# A helical minibinder against the head-closure protein

This site on the head-closure protein posed a mixed chemical problem. Its strands and loops displayed tryptophans and aliphatic side chains among lysines, polar residues and exposed backbone, so a binder had to cover greasy patches without stranding the polar groups beside them.

Target sequence: MAVKQYPYKLKALIHSEGYFDQSTAEWTGGTSEWVDFGFCRDEGSTSKKQTEDGEFYIQTSVIYAPKSIKNIDKGTKVQVWDGDALRLEGNVVNFVKDQLHARIWL

Starting binder, 74 residues: SERLRRQYQELRQFYEENLRYQRQLRRRLRRLRQQGAPEPHQRYVERQLENAREAKESLEEQLEALEEMIEREQ

Modelled complex:
Amino acid sequence: MAVKQYPYKLKALIHSEGYFDQSTAEWTGGTSEWVDFGFCRDEGSTSKKQTEDGEFYIQTSVIYAPKSIKNIDKGTKVQVWDGDALRLEGNVVNFVKDQLHARIWL
Amino acid sequence: SERLRRQYQELRQFYEENLRYQRQLRRRLRRLRQQGAPEPHQRYVERQLENAREAKESLEEQLEALEEMIEREQ
């Protein structure tokens, strides 16, 4: 079985800016929705884990995605899914595109 | 290790960029309020600022842990 470059699904919690709908005379939008951002692969750097009240750890994670991915603002909450299993959730620390891929630090 | 120090410097730069980004958002929010912009426009910027604050907190936690790990290796 060949290993997929981007085997996981990336989702981001996107806040929309509202607007005044002149046809209804009401404000519309201004909501938050989880939006599918396509496929990705996460890689983590994990140090000692804090478990059961006594130990501590860091996790620094980088998500790789195709460079065609839509831009993601700093602070956006994102999730990485393997099917129905949540692998990772965090707020975007930085987002950079280069010639090969997009990188998202959490 | 050298890997930990590189991670620390990288996250430190992201932290400084986050602080600059928050200042930019605060200036934008101040302008919107002075201009009497509609409340949803102000709330949109407020949400962006809150998101940036959450990312800053994550960076602070990671930097603090990296500092401790680097000290233990010394």

Every structure and outcome here was computed from a model of the interface, and none was measured. The binder had two helices joined by a loop. A script chose the mutations, making each candidate from the best design so far, called the parent sequence.

## The Trp105 patch and the target's strands

The first candidate changed binder Phe14 to Met and was predicted to destabilize the complex severely. From helix 1, the phenyl ring had rested against target Val93, Asn94 and Trp105, whereas the methionine version could not be placed reliably. A flexible chain was probably a poor substitute for a flat, rigid ring.

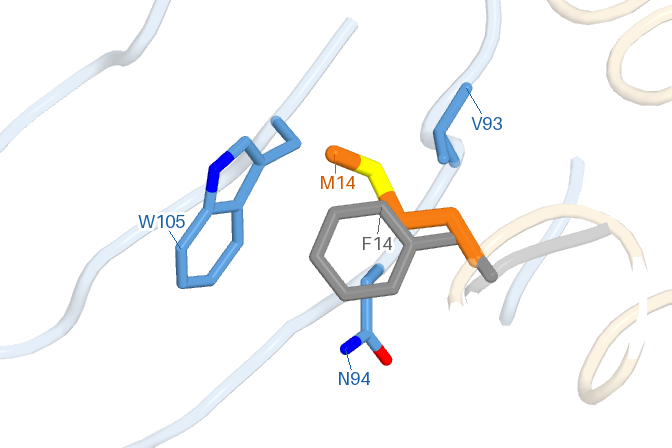
Binder Phe14 to Met, laid onto the earlier pose, with the old side chain gray, the new one orange and target Val93, Asn94 and Trp105 blue. Only one of the repeated predictions is pictured each time, with dashes for its possible hydrogen bonds; the description keeps to bonds found in a majority of the models.

Binder Glu68 to Trp, late in helix 2, was predicted to improve binding. The glutamate had no consistent partner, but the indole lay against target Lys48, Lys49 and Gln50, whose methylene groups offer nonpolar surface beneath their polar tips. That packing apparently outweighed the loss of a hydrogen bond from binder Arg47 to the backbone of target Gly30. This candidate became the parent sequence.

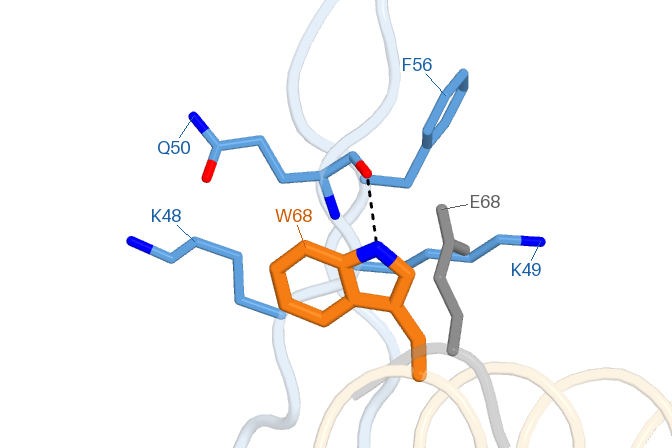
Binder Glu68 to Trp, with target Lys48, Lys49, Gln50 and Phe56.

Changing binder Glu54 to Leu, midway along helix 2, left predicted binding about the same. A hydrogen bond to target Asn91 gave way to packing against that residue, and binder Arg47 regained its bond to target Gly30. The exchange seemed roughly even, and the parent sequence stayed.

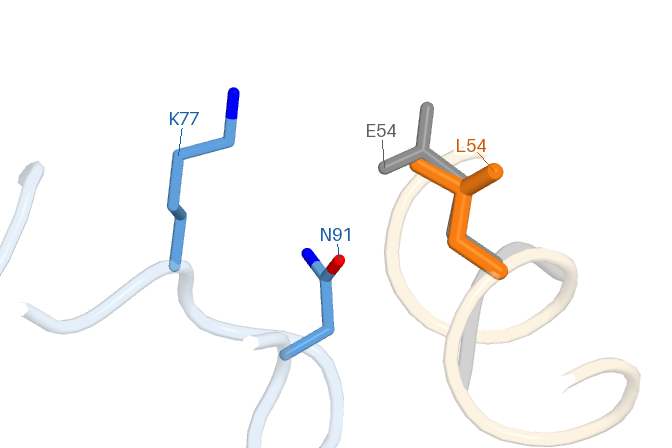
Binder Glu54 to Leu, with target Lys77 and Asn91.

Binder Gln62 to Glu was predicted to diminish binding sharply. This helix 2 glutamine had touched target Ile58 and Thr60 while hydrogen bonding to Thr60 and the backbone of Leu106. With glutamate, no trustworthy pose emerged. The two side chains have nearly the same shape, so the likely trouble was replacing an amide, which can donate hydrogen bonds, with a charged group that only accepts them.

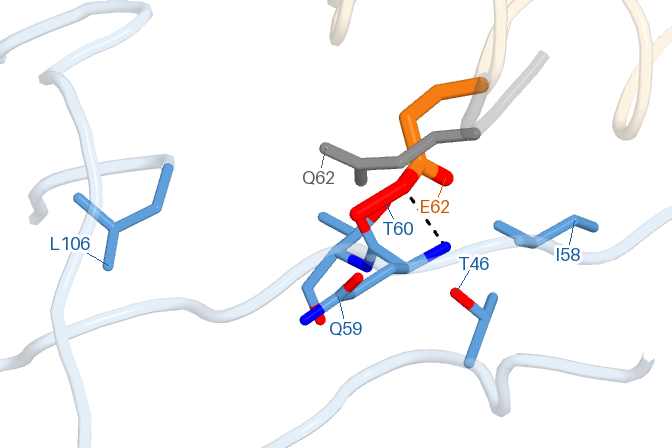
Binder Gln62 to Glu, with target Ile58, Gln59, Thr60 and Leu106.

Binder Phe14 to Met came up again, now alongside Trp68, and was predicted to impair binding greatly. Without the ring against target Val93, Asn94 and Trp105, the binder's position was once more uncertain. The added packing on helix 2 evidently could not compensate.

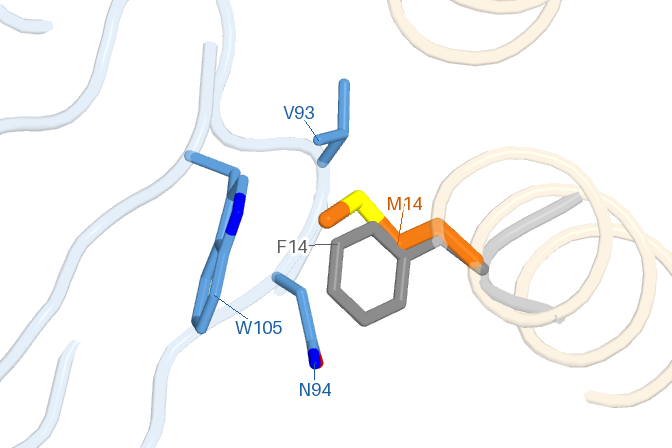
Binder Phe14 to Met, superimposed on the earlier pose, with target Val93, Asn94 and Trp105.

## Polar surfaces along both helices

A large loss of binding was predicted for binder Glu17 to Ala in helix 1. The glutamate had only grazed target Lys74 and Asn94, and alanine still grazed Lys74. Losing a negative charge near the lysine may have mattered, but such faint contacts did not explain the size of the effect.

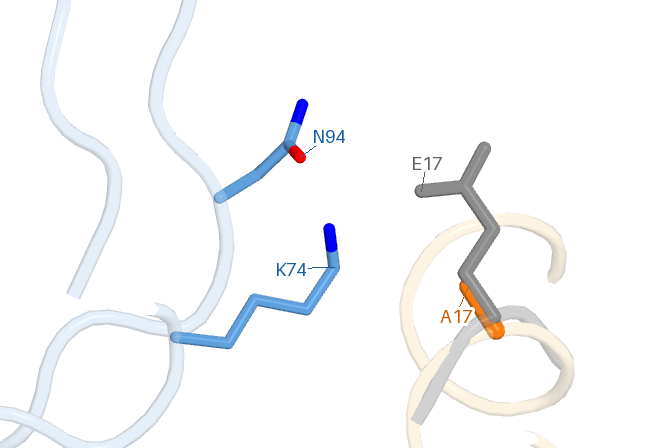
Binder Glu17 to Ala, with target Lys74 and Asn94.

Near the end of helix 2, binder Met69 to Glu made little difference to predicted binding. Both side chains leaned on target Ser47, suggesting a spot exposed enough to accommodate a charge. Methionine was retained.

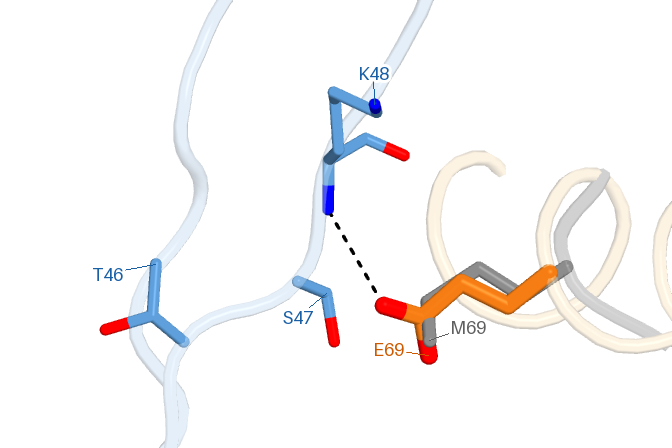
Binder Met69 to Glu, with target Thr46, Ser47 and Lys48.

Binder Arg47 to Leu, earlier in that helix, was predicted to leave the complex about as stable. Leucine met target His15 as arginine had, so a hydrocarbon segment appeared sufficient for that contact. The mutation was not carried forward.

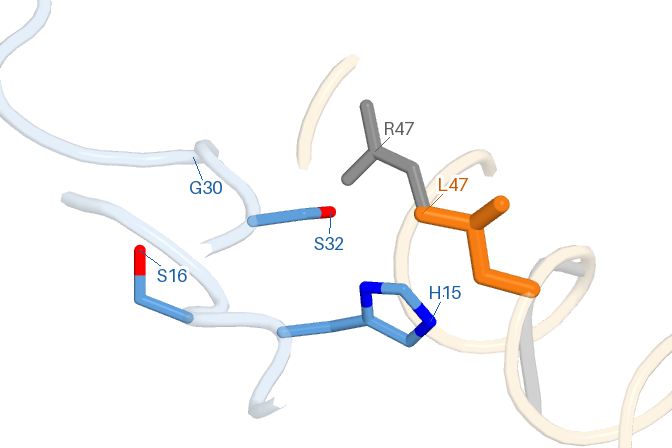
Binder Arg47 to Leu, with target His15, Ser16, Gly30 and Ser32.

On helix 1, binder Tyr21 to Trp was predicted to destabilize the complex strongly. Tyrosine had lain against target Lys74. Tryptophan reached Gly75 as well, and binder Glu17 gained a salt bridge to Lys74. However, binder Arg28 lost its salt bridge to the target's own Glu17, and binder Gln62 lost its packing against target Ile58. The larger ring may have shifted how the whole binder sat.

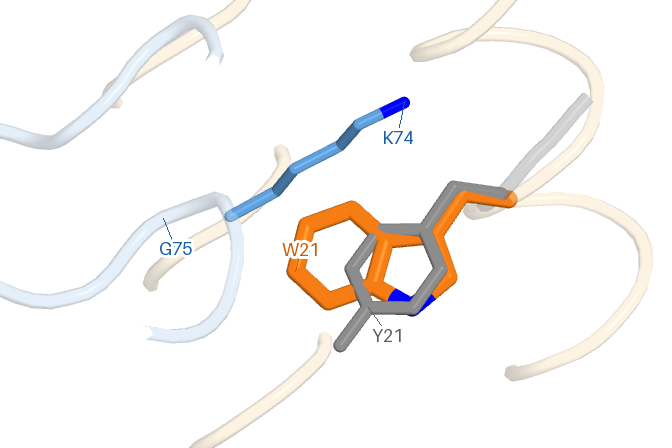
Binder Tyr21 to Trp, with target Lys74 and Gly75.

Binder Arg28 to Ile, farther along helix 1, was predicted to diminish binding. Arginine had formed a salt bridge with target Glu17, while isoleucine made no lasting contact, presumably lacking both the reach and the charge.

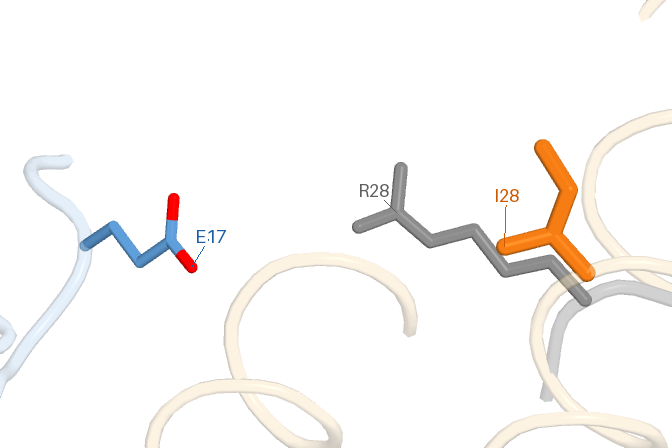
Binder Arg28 to Ile, with target Glu17.

Mutating binder Ala52 to Ser in helix 2 was predicted to impair binding. Either residue only brushed target Gly75, so the contacts offered no explanation. Serine's weaker preference for helices was one possible cause.

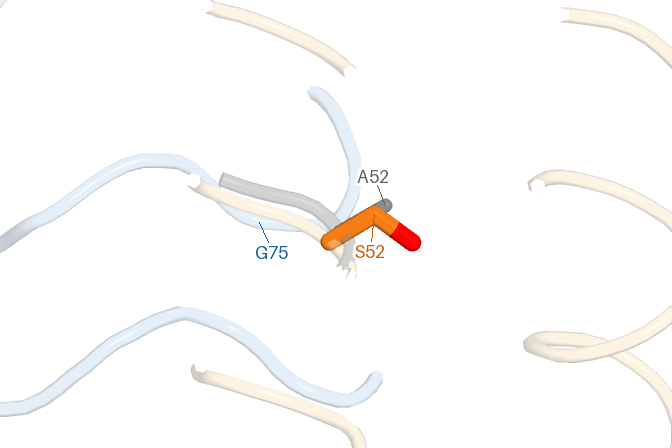
Binder Ala52 to Ser, with target Gly75.

## Around the target's histidine and tryptophans

Binder Tyr44 to Gln was predicted to diminish binding drastically. From early in helix 2, the ring had covered target His15, Ser16 and Glu17, of which glutamine just skimmed the last. Binder Glu17 gained a hydrogen bond to target Asn94, but binder Arg28 lost its salt bridge, and binder Gln62 lost its packing against target Ile58 and its hydrogen bond to Thr60. Such distant changes suggested that the ring helped seat the entire binder.

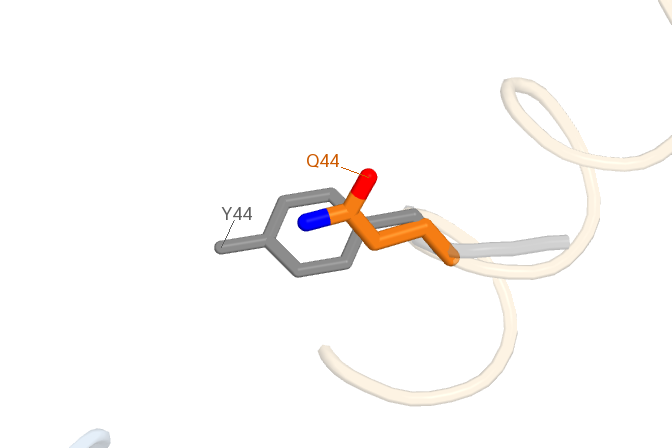
Binder Tyr44 to Gln, with the old binder laid onto the new pose and no target residue near enough to draw.

The candidate carrying binder Glu10 to Ala, in helix 1, was predicted to destabilize the complex. Glutamate had both packed against and hydrogen bonded to target Trp105, whereas alanine had no persistent contact. A methyl group was probably too short, and it cannot accept a bond from an indole NH.

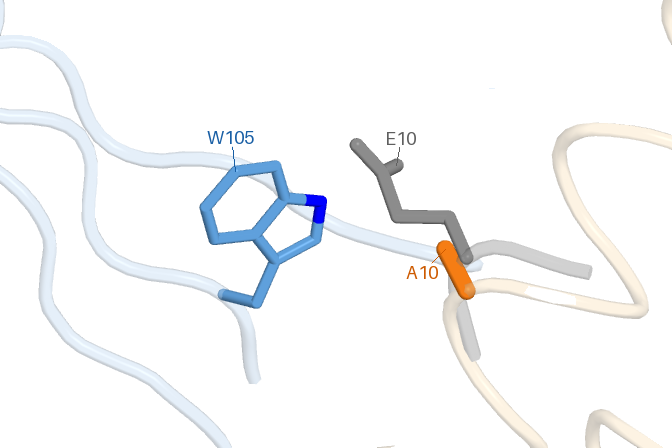
Binder Glu10 to Ala, with target Trp105.

In the connecting loop, binder Pro38 to Trp was predicted to impair binding. Tryptophan preserved the contact with target Trp27 and added Thr28, so lost contacts were not the explanation. Proline's restricted backbone may have helped shape the turn.

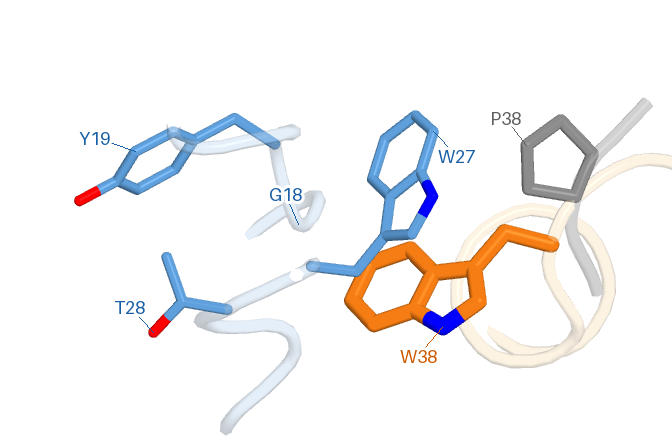
Binder Pro38 to Trp, with target Gly18, Tyr19, Trp27 and Thr28.

Diminished binding was also predicted for binder Pro40 to Leu, at the start of helix 2. Both residues sat against target Trp27, leaving the cause unclear. Proline suits the first turn of a helix and stacks well on aromatic rings, and either property might have counted.

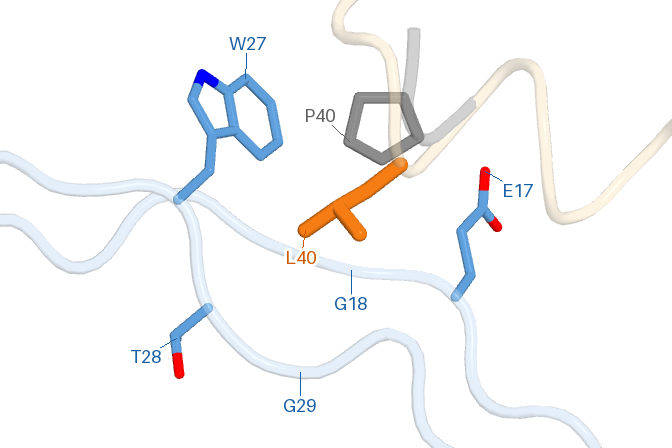
Binder Pro40 to Leu, with target Glu17, Gly18, Trp27, Thr28 and Gly29.

## The middle of the interface

Binder Ser58 to Trp, in helix 2, was predicted to destabilize the complex badly. Serine had made only glancing contact with target Leu106, and the tryptophan candidate had no dependable placement. There was probably too little room for an indole, since a light contact need not mean an empty pocket.

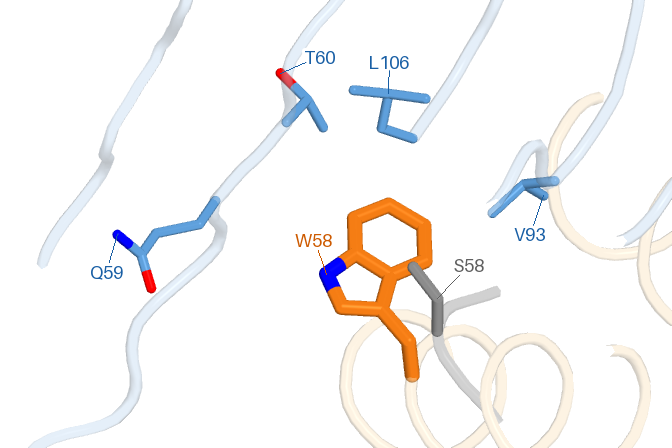
Binder Ser58 to Trp, with target Gln59, Thr60, Val93 and Leu106.

Binder Tyr21 to Glu was predicted to impair binding. Glutamate hardly reached target Lys74, against which the ring had rested. New salt bridges joined binder Glu17 to target Lys74 and binder Glu54 to target Lys77, but binder Gln62 again slipped off target Ile58. Together with the tryptophan result, this suggested that the position suited a ring of moderate size.

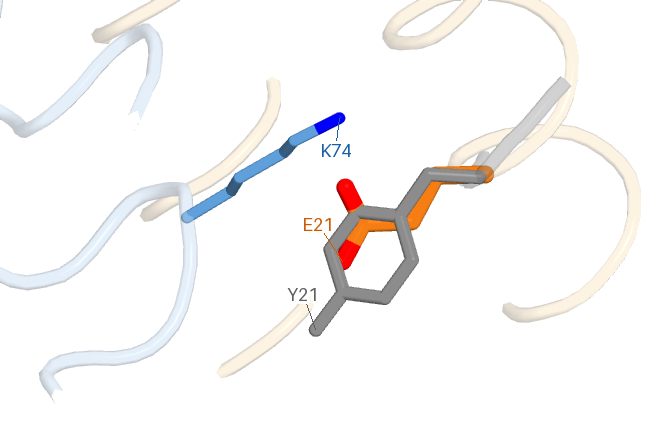
Binder Tyr21 to Glu, with target Lys74.

Changing binder Asn51 to Asp, in helix 2, was predicted to boost binding. Asparagine had hydrogen bonded to target His15 in the starting design, but in the parent sequence it only lay against Gly75. Aspartate did both, plausibly because a carboxylate is a stronger acceptor for a histidine NH. Elsewhere, binder Glu17 formed a salt bridge with target Lys74, and binder Ala55 and Met69 gained packing against target Asn91 and Lys48, respectively. This candidate became the parent sequence.

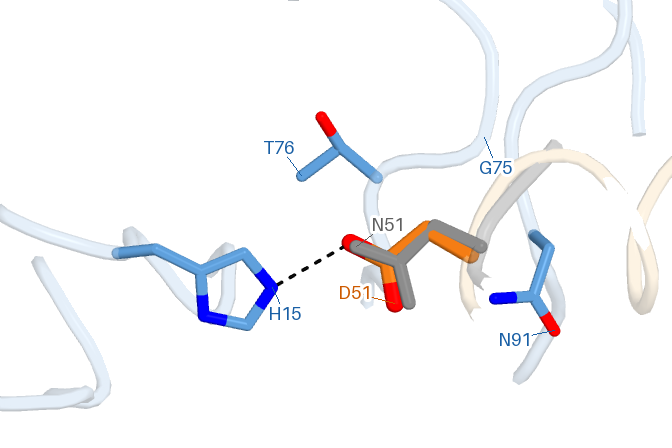
Binder Asn51 to Asp, with target His15, Gly75, Thr76 and Asn91.

Binder Phe14 to Ile was predicted to diminish binding steeply. The ring had contacted target Asn94 and Trp105 in this parent sequence, and isoleucine left the binder without a credible pose. As with methionine, hydrophobicity alone seemed unable to replace the aromatic face.

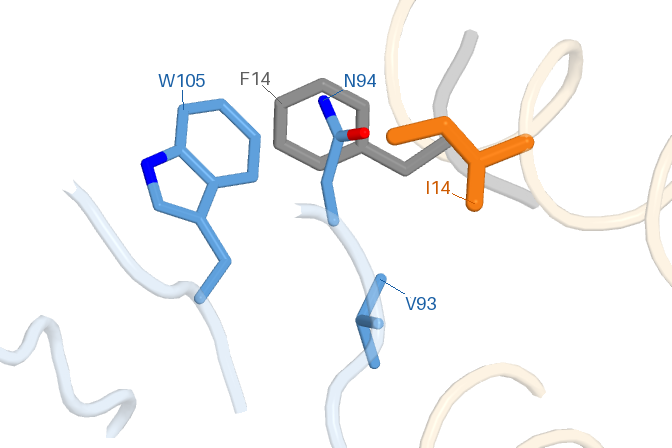
Binder Phe14 to Ile, with target Val93, Asn94 and Trp105.

## The interface as a whole

The best design carried Glu68 to Trp and Asn51 to Asp, and was predicted to bind far better than the starting binder. In its confidently modeled interface, binder Trp68 also hydrogen bonded to the backbone of target Gln50, and binder Glu64 formed a salt bridge with target Lys49.

Final binder: SERLRRQYQELRQFYEENLRYQRQLRRRLRRLRQQGAPEPHQRYVERQLEDAREAKESLEEQLEALEWMIEREQ

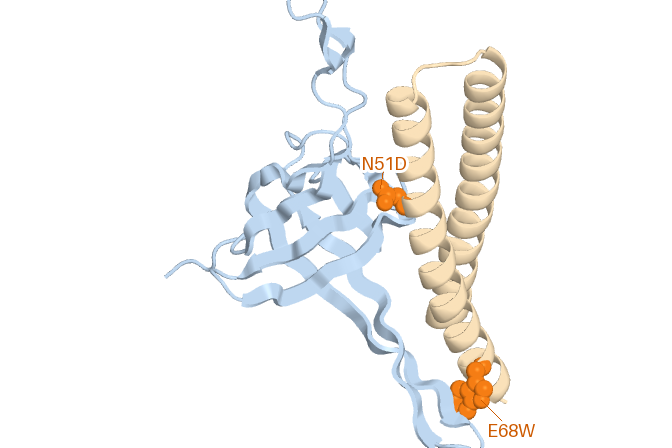
The final complex, with the target pale blue, the binder pale orange and the changed side chains, Asp51 and Trp68, as orange spheres.

The predictions favored aromatic rings spread along the binder: Phe14 against target Asn94 and Trp105, Tyr21 against Lys74, Tyr44 across His15 to Glu17, and Trp68 along Lys48 to Gln50. They also favored closely matched polar groups, with a neutral amide at binder position 62 for target Thr60 and Leu106, and a carboxylate at binder position 51 for target His15. Binder Glu10 near target Trp105, binder Glu17 near target Lys74 and binder Arg28 opposite target Glu17 were each preferred to a nonpolar replacement.

Binder positions 47, 54 and 69 each tolerated the one substitution tried. Elsewhere on the binder, the predictions argued against nonaromatic replacements at 14 and 44, a larger ring or an acid at 21, a negative charge at 62, bulk at 58, serine at 52, and removing either proline beside target Trp27.